The target is a bacterial DUF4325 domain-containing protein, or possibly one domain of it.

Target sequence: MGKIVNIDFKKLGGPTYIGRDKGEAAREKLRLDELEGAGVLDRVFVDIPPETYNINSSFFLGLFGKSIRNAGSKDKFLSLFEFRTHGKTYQVINRSIERALVANKELGLR

Starting binder: GREAFLREIERGIVEIERLLEGLTPEQRRVFGIFLRHVAESAAALRASGSDDPALRRAIQDDLDTARWQVKLYASN

This is the structural model for those sequences.
Amino acid sequence: MGKIVNIDFKKLGGPTYIGRDKGEAAREKLRLDELEGAGVLDRVFVDIPPETYNINSSFFLGLFGKSIRNAGSKDKFLSLFEFRTHGKTYQVINRSIERALVANKELGLR
Amino acid sequence: GREAFLREIERGIVEIERLLEGLTPEQRRVFGIFLRHVAESAAALRASGSDDPALRRAIQDDLDTARWQVKLYASN
């Protein structure tokens, strides 16, 4: 049985989630590279408070971009990462995943 | 080139600032921070003296995301 990790956005050092460097720092504190590389993760739950609108693209990419690139598809990424949020915040998350996949494809085409 | 890109980014920031008038004061403050981050990234690109394509794409994506989010929240 592998590990279950909980990422609580309220604990990532808000109140704003802006910038690639802050996203990467959050990823480092959560040890996601280490845990994913070791292959021990069963599920990652990501709790985002309702009406959270202060997450920019660079922060999201700093935190999750590598995980999305490793998964290669939205469905595969979401099979490991379960986002627990609703409404417009969920729309923000969904769009961020899709844009990360487009950026990954552009880099691969070079 | 780089200067045309930076002018386009500056126009985008002004456009989004006008859209903020339809939002709550707290939303305007948060999206103002988003726009400042875009402006700071653009300033870093200008100061670098080079045309880093990865940085250009990040700046454009942050601006596009800010525009999309402001429109999402203004459409209540």

All the structures and effects on binding here are computed, not measured, and reflect how a structure prediction model judges the interface.

## Mutant 1: positions 37 and 68

We begin by changing the binder's His37 to Trp and Trp68 to Ala, and predicted affinity falls sharply. In the starting design, His37 rests against the target's Ile18 and Gly19, while Trp68 lies across its Gln91, Val92 and Arg95. The mutant has no reliable bound structure. Crowding at 37 or the loss of a broad ring at 68 could be responsible.

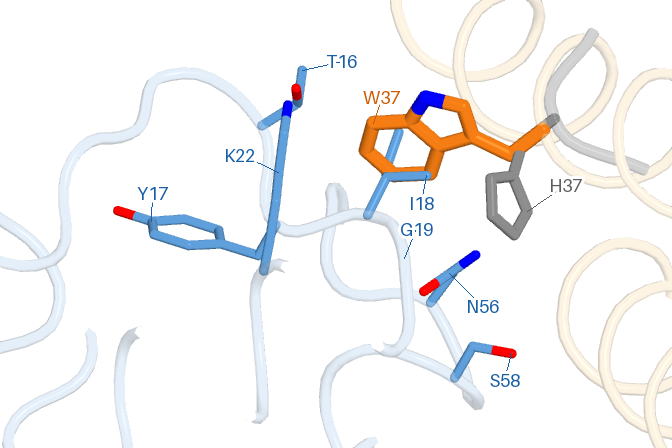
His37 to Trp is overlaid on the earlier pose near Ile18 and Gly19, with the old side chain gray, the new one orange and target residues blue. Only one of the repeated predictions is pictured each time, with dashes for its possible hydrogen bonds; the discussion ignores those that don't recur across predictions.

## Mutant 2: positions 58 and 72

With Ala58 to Val and Leu72 to Ile, the modelled interface deteriorates badly. Ala58 only grazes the target's Ser58, but Leu72 packs against target Lys88 and hydrogen-bonds to it through the backbone. No dependable pose emerges. Both new residues branch close to the backbone, which may sit poorly in this helix.

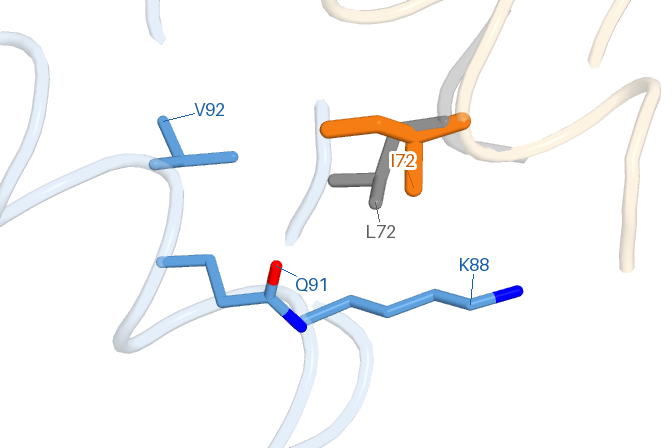
Leu72 to Ile is overlaid on the earlier pose beside target Lys88, Gln91 and Val92.

## Mutant 3: positions 62 and 76

Next come Asp62 to His and Asn76 to Gln, and predicted affinity is far lower. Asp62 hydrogen-bonds to both the backbone and side chain of target Ser58, whereas Asn76 has no steady partner. The mutant cannot be placed with confidence. Losing the aspartate is the likelier cause, though this pair cannot establish it.

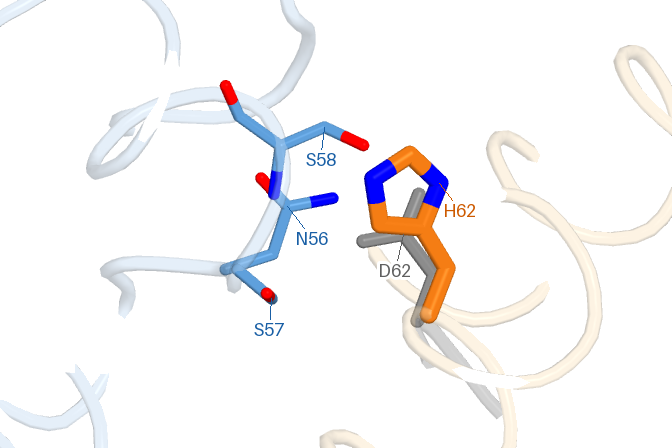
Asp62 to His is overlaid on the earlier pose near target Asn56, Ser57 and Ser58.

## Mutant 4: positions 34 and 37

Changing Phe34 to Val and His37 to Ile lowers predicted affinity. Phe34 spans the target's Ile18, Asn54, Ile55 and Asn56, but valine reaches only Ile18. Position 37 keeps Ile18 and loses Gly19. Despite new contacts nearby, these branched side chains seem to cover the target's loops less well.

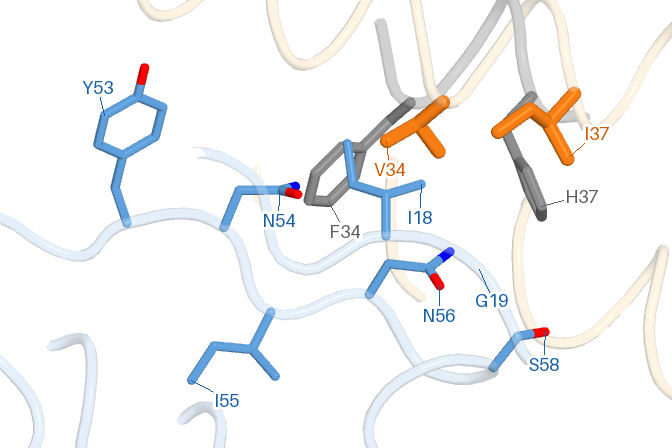
Phe34 to Val and His37 to Ile are shown with target Ile18, Gly19 and Asn54 through Asn56.

## Mutant 5: positions 64 and 65

Here we take Asp64 to Glu and Thr65 to Tyr, and the modelled interface deteriorates severely. Asp64 forms a salt bridge with target Arg99, and Thr65 sits against the target's Ser57 while hydrogen-bonding to its Arg95. There is no trustworthy new pose. Glutamate preserves the charge, so the bulky tyrosine is the more natural suspect.

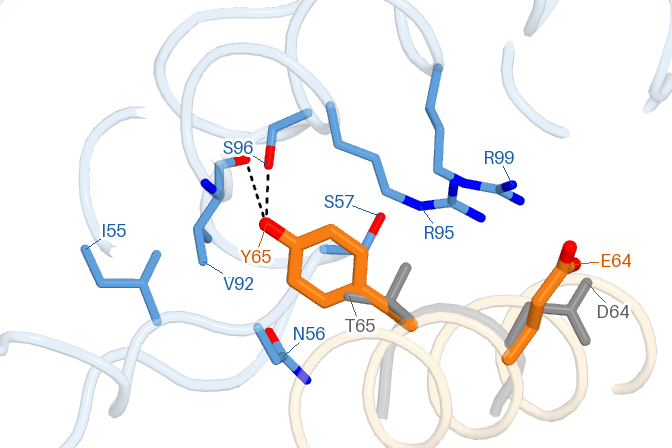
Asp64 to Glu and Thr65 to Tyr are shown near target Ser57, Arg95 and Arg99.

## Mutant 6: positions 34 and 76

Phe34 to Tyr, together with Asn76 to Gln, leaves predicted affinity about the same. Tyrosine keeps the target's Asn54 and Asn56 but gives up Ile18 and Ile55, while Gln76 now reaches target Lys88. Gains and losses may cancel, and we keep the starting design. Since Gln76 is tolerated here, suspicion in mutant 3 falls further on His62.

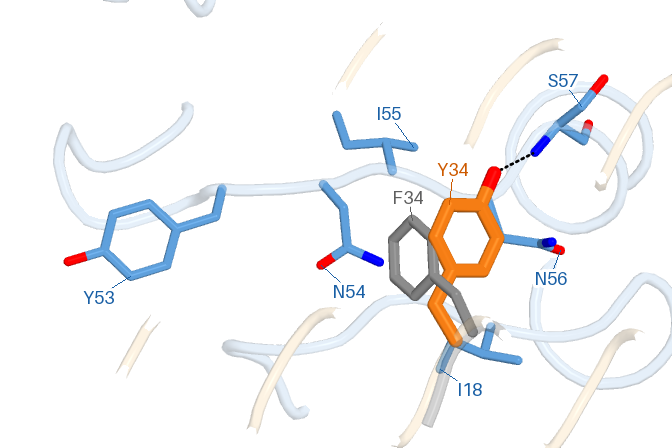
Phe34 to Tyr is shown with target Ile18 and Asn54 through Asn56.

## Mutant 7: positions 27 and 73

Now we change Gln27 to Lys and Tyr73 to Trp, and predicted affinity is higher. Lys27 leans on target Tyr53, as glutamine did. Trp73 keeps the old packing against the target's Tyr53 and Lys88 and adds a hydrogen bond to the Tyr53 backbone. The binder's Gln69 moves its own bond from that backbone to target Ile55.

The larger ring, with its NH donor, plausibly suits this site, but neither substitution is tested alone. Both carry forward into the best design so far.

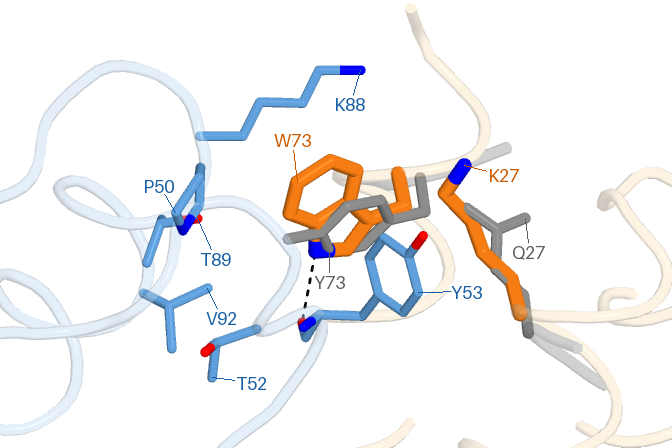
Gln27 to Lys and Tyr73 to Trp are shown near target Tyr53 and Lys88.

## Mutant 8: position 73

On that background, Trp73 to Pro gives a much lower predicted affinity. No credible pose remains. Proline removes the ring that engages the target's Tyr53 and Lys88, and it lacks the backbone NH a helix relies on, so both packing and helix shape may suffer.

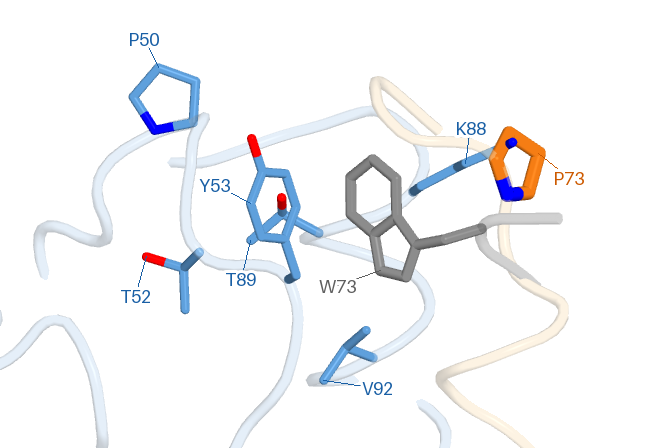
Trp73 to Pro is overlaid on the earlier pose near target Tyr53 and Lys88.

## Mutant 9: positions 27 and 72

When Lys27 goes to Glu and Leu72 to Asp, the modelled interface deteriorates drastically. Lys27 was touching target Tyr53, and Leu72 the target's Lys88 and Gln91. With no dependable structure, we can only infer that acidic groups replace this packing poorly at one or both sites.

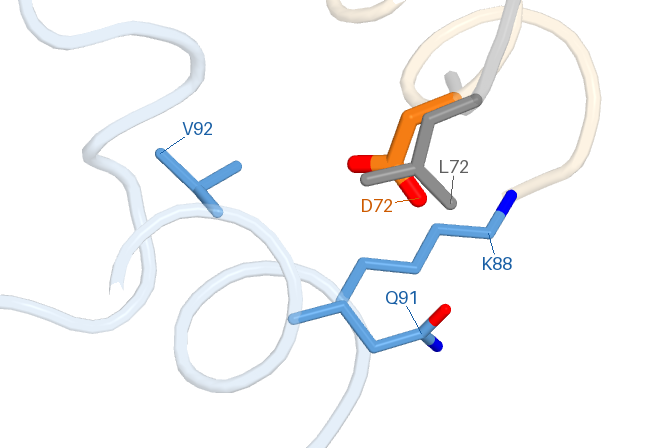
Leu72 to Asp is overlaid on the earlier pose beside target Lys88 and Gln91.

## Mutant 10: position 31

Phe31 to Ser, on its own, makes predicted affinity far lower. The phenylalanine lies against the target's Tyr53 and Asn54, and without it the binder finds no convincing placement. A small polar side chain presumably cannot supply the surface that the tyrosine ring needs.

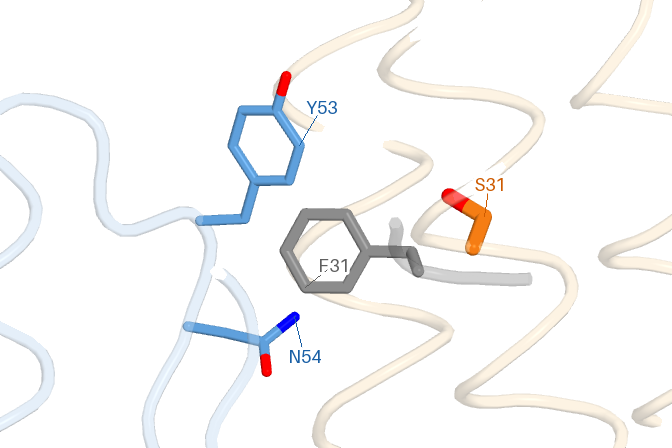
Phe31 to Ser is shown with target Tyr53 and Asn54.

## Mutant 11: position 57

With the binder's Arg57 changed to Leu, the modelled interface improves. Both side chains contact target Leu107, but leucine is a natural hydrophobic partner for it. In the starting model, the arginine also sits near the like-charged target Arg110, so removing a repulsion may help. Leu57 joins the best design so far.

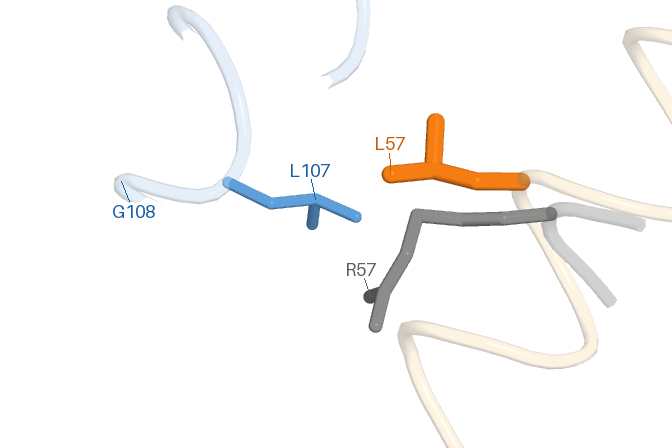
Arg57 to Leu is shown beside target Leu107 and Gly108.

## Mutant 12: position 57

Taking Leu57 to Val leaves predicted affinity essentially unchanged. Valine still meets target Leu107, which suggests that being uncharged and hydrophobic matters more here than exact size. We stay with leucine.

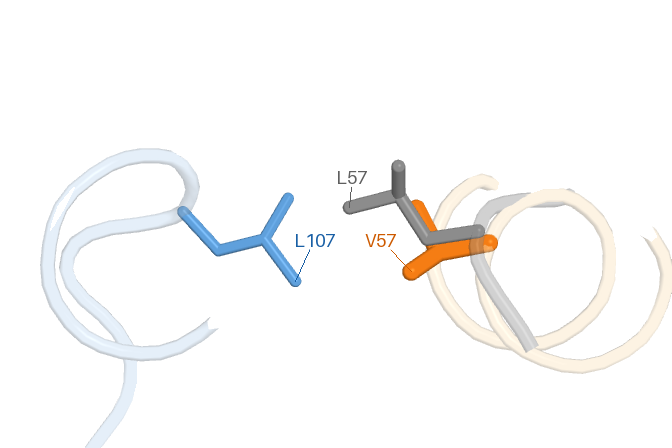
Leu57 to Val is shown beside target Leu107.

## Mutant 13: positions 62 and 69

For Asp62 to Glu with Gln69 to Arg, predicted affinity drops steeply. Asp62 was bonded to target Ser58, and Gln69 was bonded to the target's Ile55 backbone while resting on its Val92. The new pose is too uncertain to read. Both replacements are longer and may overshoot these close polar contacts.

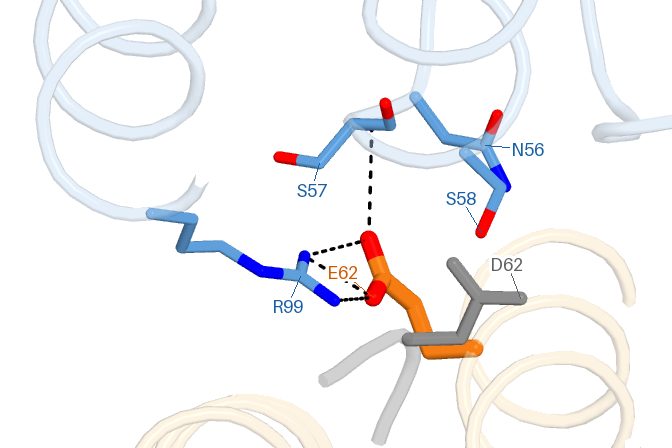
Asp62 to Glu is shown near target Asn56, Ser57 and Ser58.

## Mutant 14: positions 26 and 34

We change Glu26 to Asn and Phe34 to Met, and the modelled interface improves. Position 26 only brushes target Tyr53, before and after. Methionine covers the same target residues as phenylalanine: Ile18, Asn54, Ile55 and Asn56. Farther away, the binder's Asn76 gains a hydrogen bond to target Lys88, while Ser75 loses a backbone bond to it and Leu72 leaves target Gln91.

A flexible chain may fit the loops better, but the contacts do not clearly explain the gain or assign it to either substitution. We carry both forward.

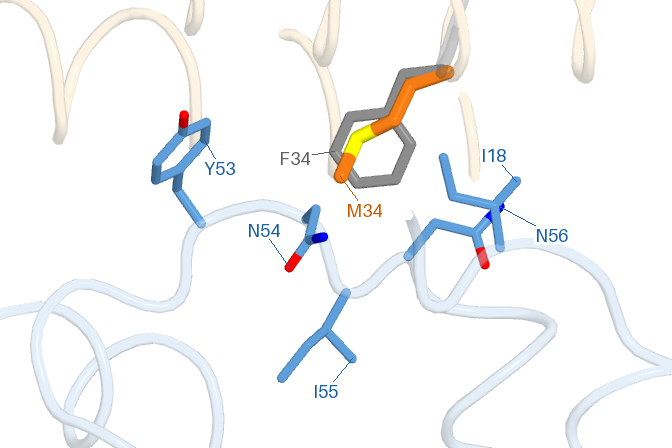
Phe34 to Met is shown with target Ile18 and Asn54 through Asn56.

## Mutant 15: position 31

Predicted affinity is much lower for Phe31 to Leu. The contact at stake is again with target Tyr53, and again no reliable pose is found. Taken with the serine result, this suggests that the site needs the broad aromatic ring, and that hydrophobicity alone is insufficient.

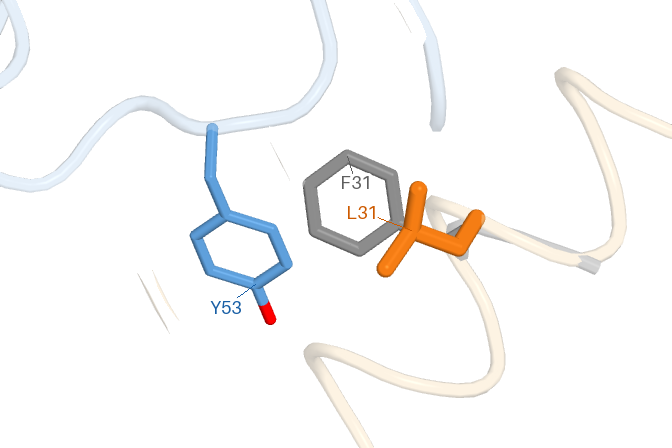
Phe31 to Leu is overlaid on the earlier pose next to target Tyr53.

## Mutant 16: positions 33 and 62

Under Ile33 to Glu and Asp62 to Ser, the modelled interface deteriorates greatly. Glu33 still touches target Ile18, but brings a charge to a hydrophobic partner. Ser62 hardly reaches target Ser58, losing the aspartate's hydrogen bonds to it and to the target's Ser57 backbone. The binder's Thr65 also loses its bond to target Arg95. Either substitution could contribute.

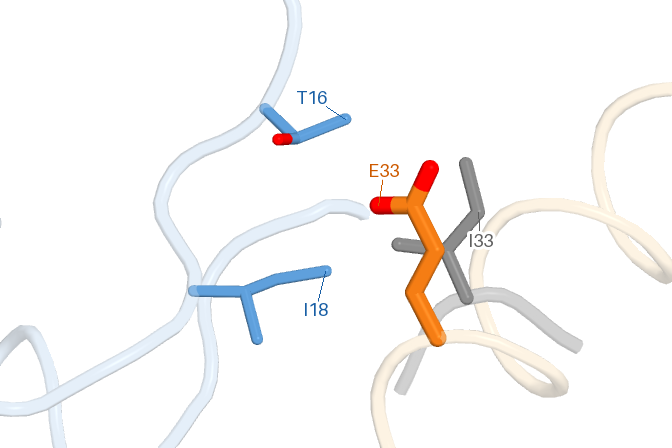
Ile33 to Glu is shown near target Thr16 and Ile18.

## Mutant 17: position 72

Leu72 to Glu, alone, lowers predicted affinity sharply. You might expect a salt bridge with target Lys88, but none appears: glutamate packs there and the backbone hydrogen bond is gone. Elsewhere, despite some new packing, the binder's Met34 and Gln69 let go of target Ile55, and Trp68 leaves target Arg95. Leucine's nonpolar shape seems to help seat the whole binder.

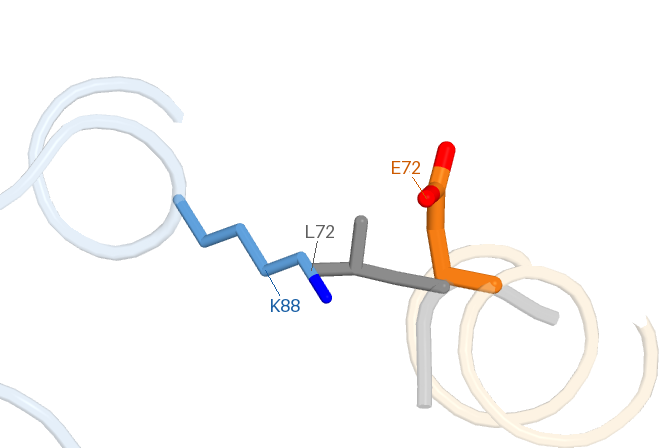
Leu72 to Glu is shown by target Lys88, with the old binder overlaid on the new pose.

## Mutant 18: positions 61 and 72

With Asp61 to Glu and Leu72 to Ala, predicted affinity is lower. Glu61 keeps the salt bridge to target Arg99 but loses the hydrogen bond to target Ser57. Ala72 keeps the backbone bond to target Lys88 but no longer packs against it. Either loss may matter, and new contacts from the binder's Leu57 and Trp73 apparently do not compensate.

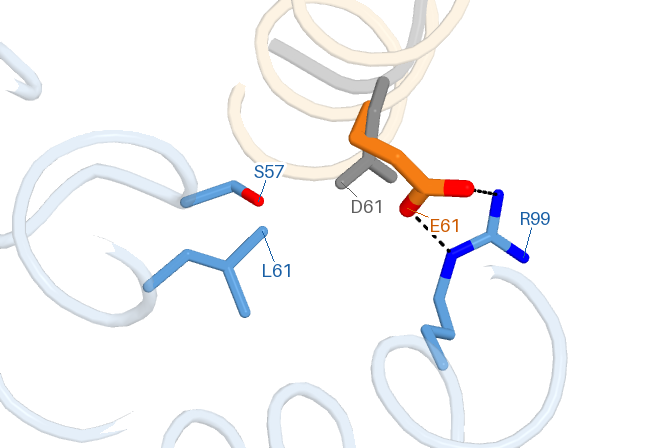
Asp61 to Glu is shown near target Ser57, Leu61 and Arg99.

## The overall best design

The overall best is mutant 14, which carries Glu26 to Asn, Gln27 to Lys, Phe34 to Met, Arg57 to Leu and Tyr73 to Trp. Its interface is confidently modelled, and its predicted affinity is far higher than that of the starting design.

Final binder: GREAFLREIERGIVEIERLLEGLTPNKRRVFGIMLRHVAESAAALRASGSDDPALRLAIQDDLDTARWQVKLWASN

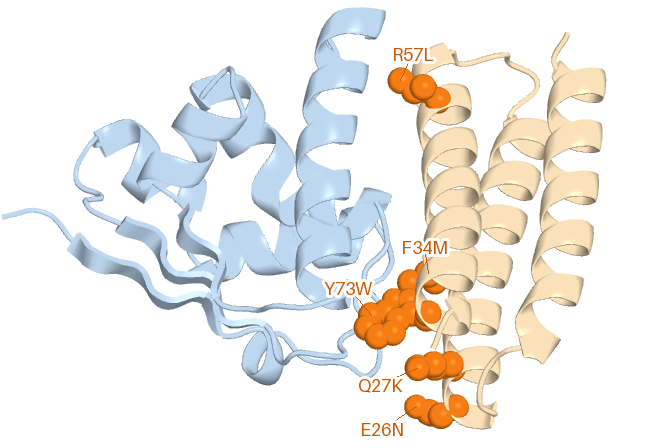
The final complex shows the target in pale blue and the binder in pale orange, with side chains that differ from the start as orange spheres.

So what does this target want? On the binder's second helix, the predictions favor aromatic Phe31 against target Tyr53, and a long hydrophobic side chain such as Met34 across the target's Ile18 and Asn54 through Asn56. Ile33 and His37 add to the cover over Ile18.

On the third helix, they favor leucine or valine at 57 against target Leu107, Leu72 against target Lys88, and a large ring at 73 between the target's Tyr53 and Lys88, with Trp73 favored alongside Lys27. They also favor keeping Trp68 and the polar core: Asp61 and Asp64 at target Arg99, Asp62 at target Ser58, Thr65 at target Arg95 and Gln69 at the target's Ile55 backbone. That evidence is less direct, because these positions change only in pairs.

The predictions argue most clearly against removing the ring at 31, putting proline at 73, placing an acid at 72 or keeping arginine at 57. Even conservative swaps in the polar core deserve caution.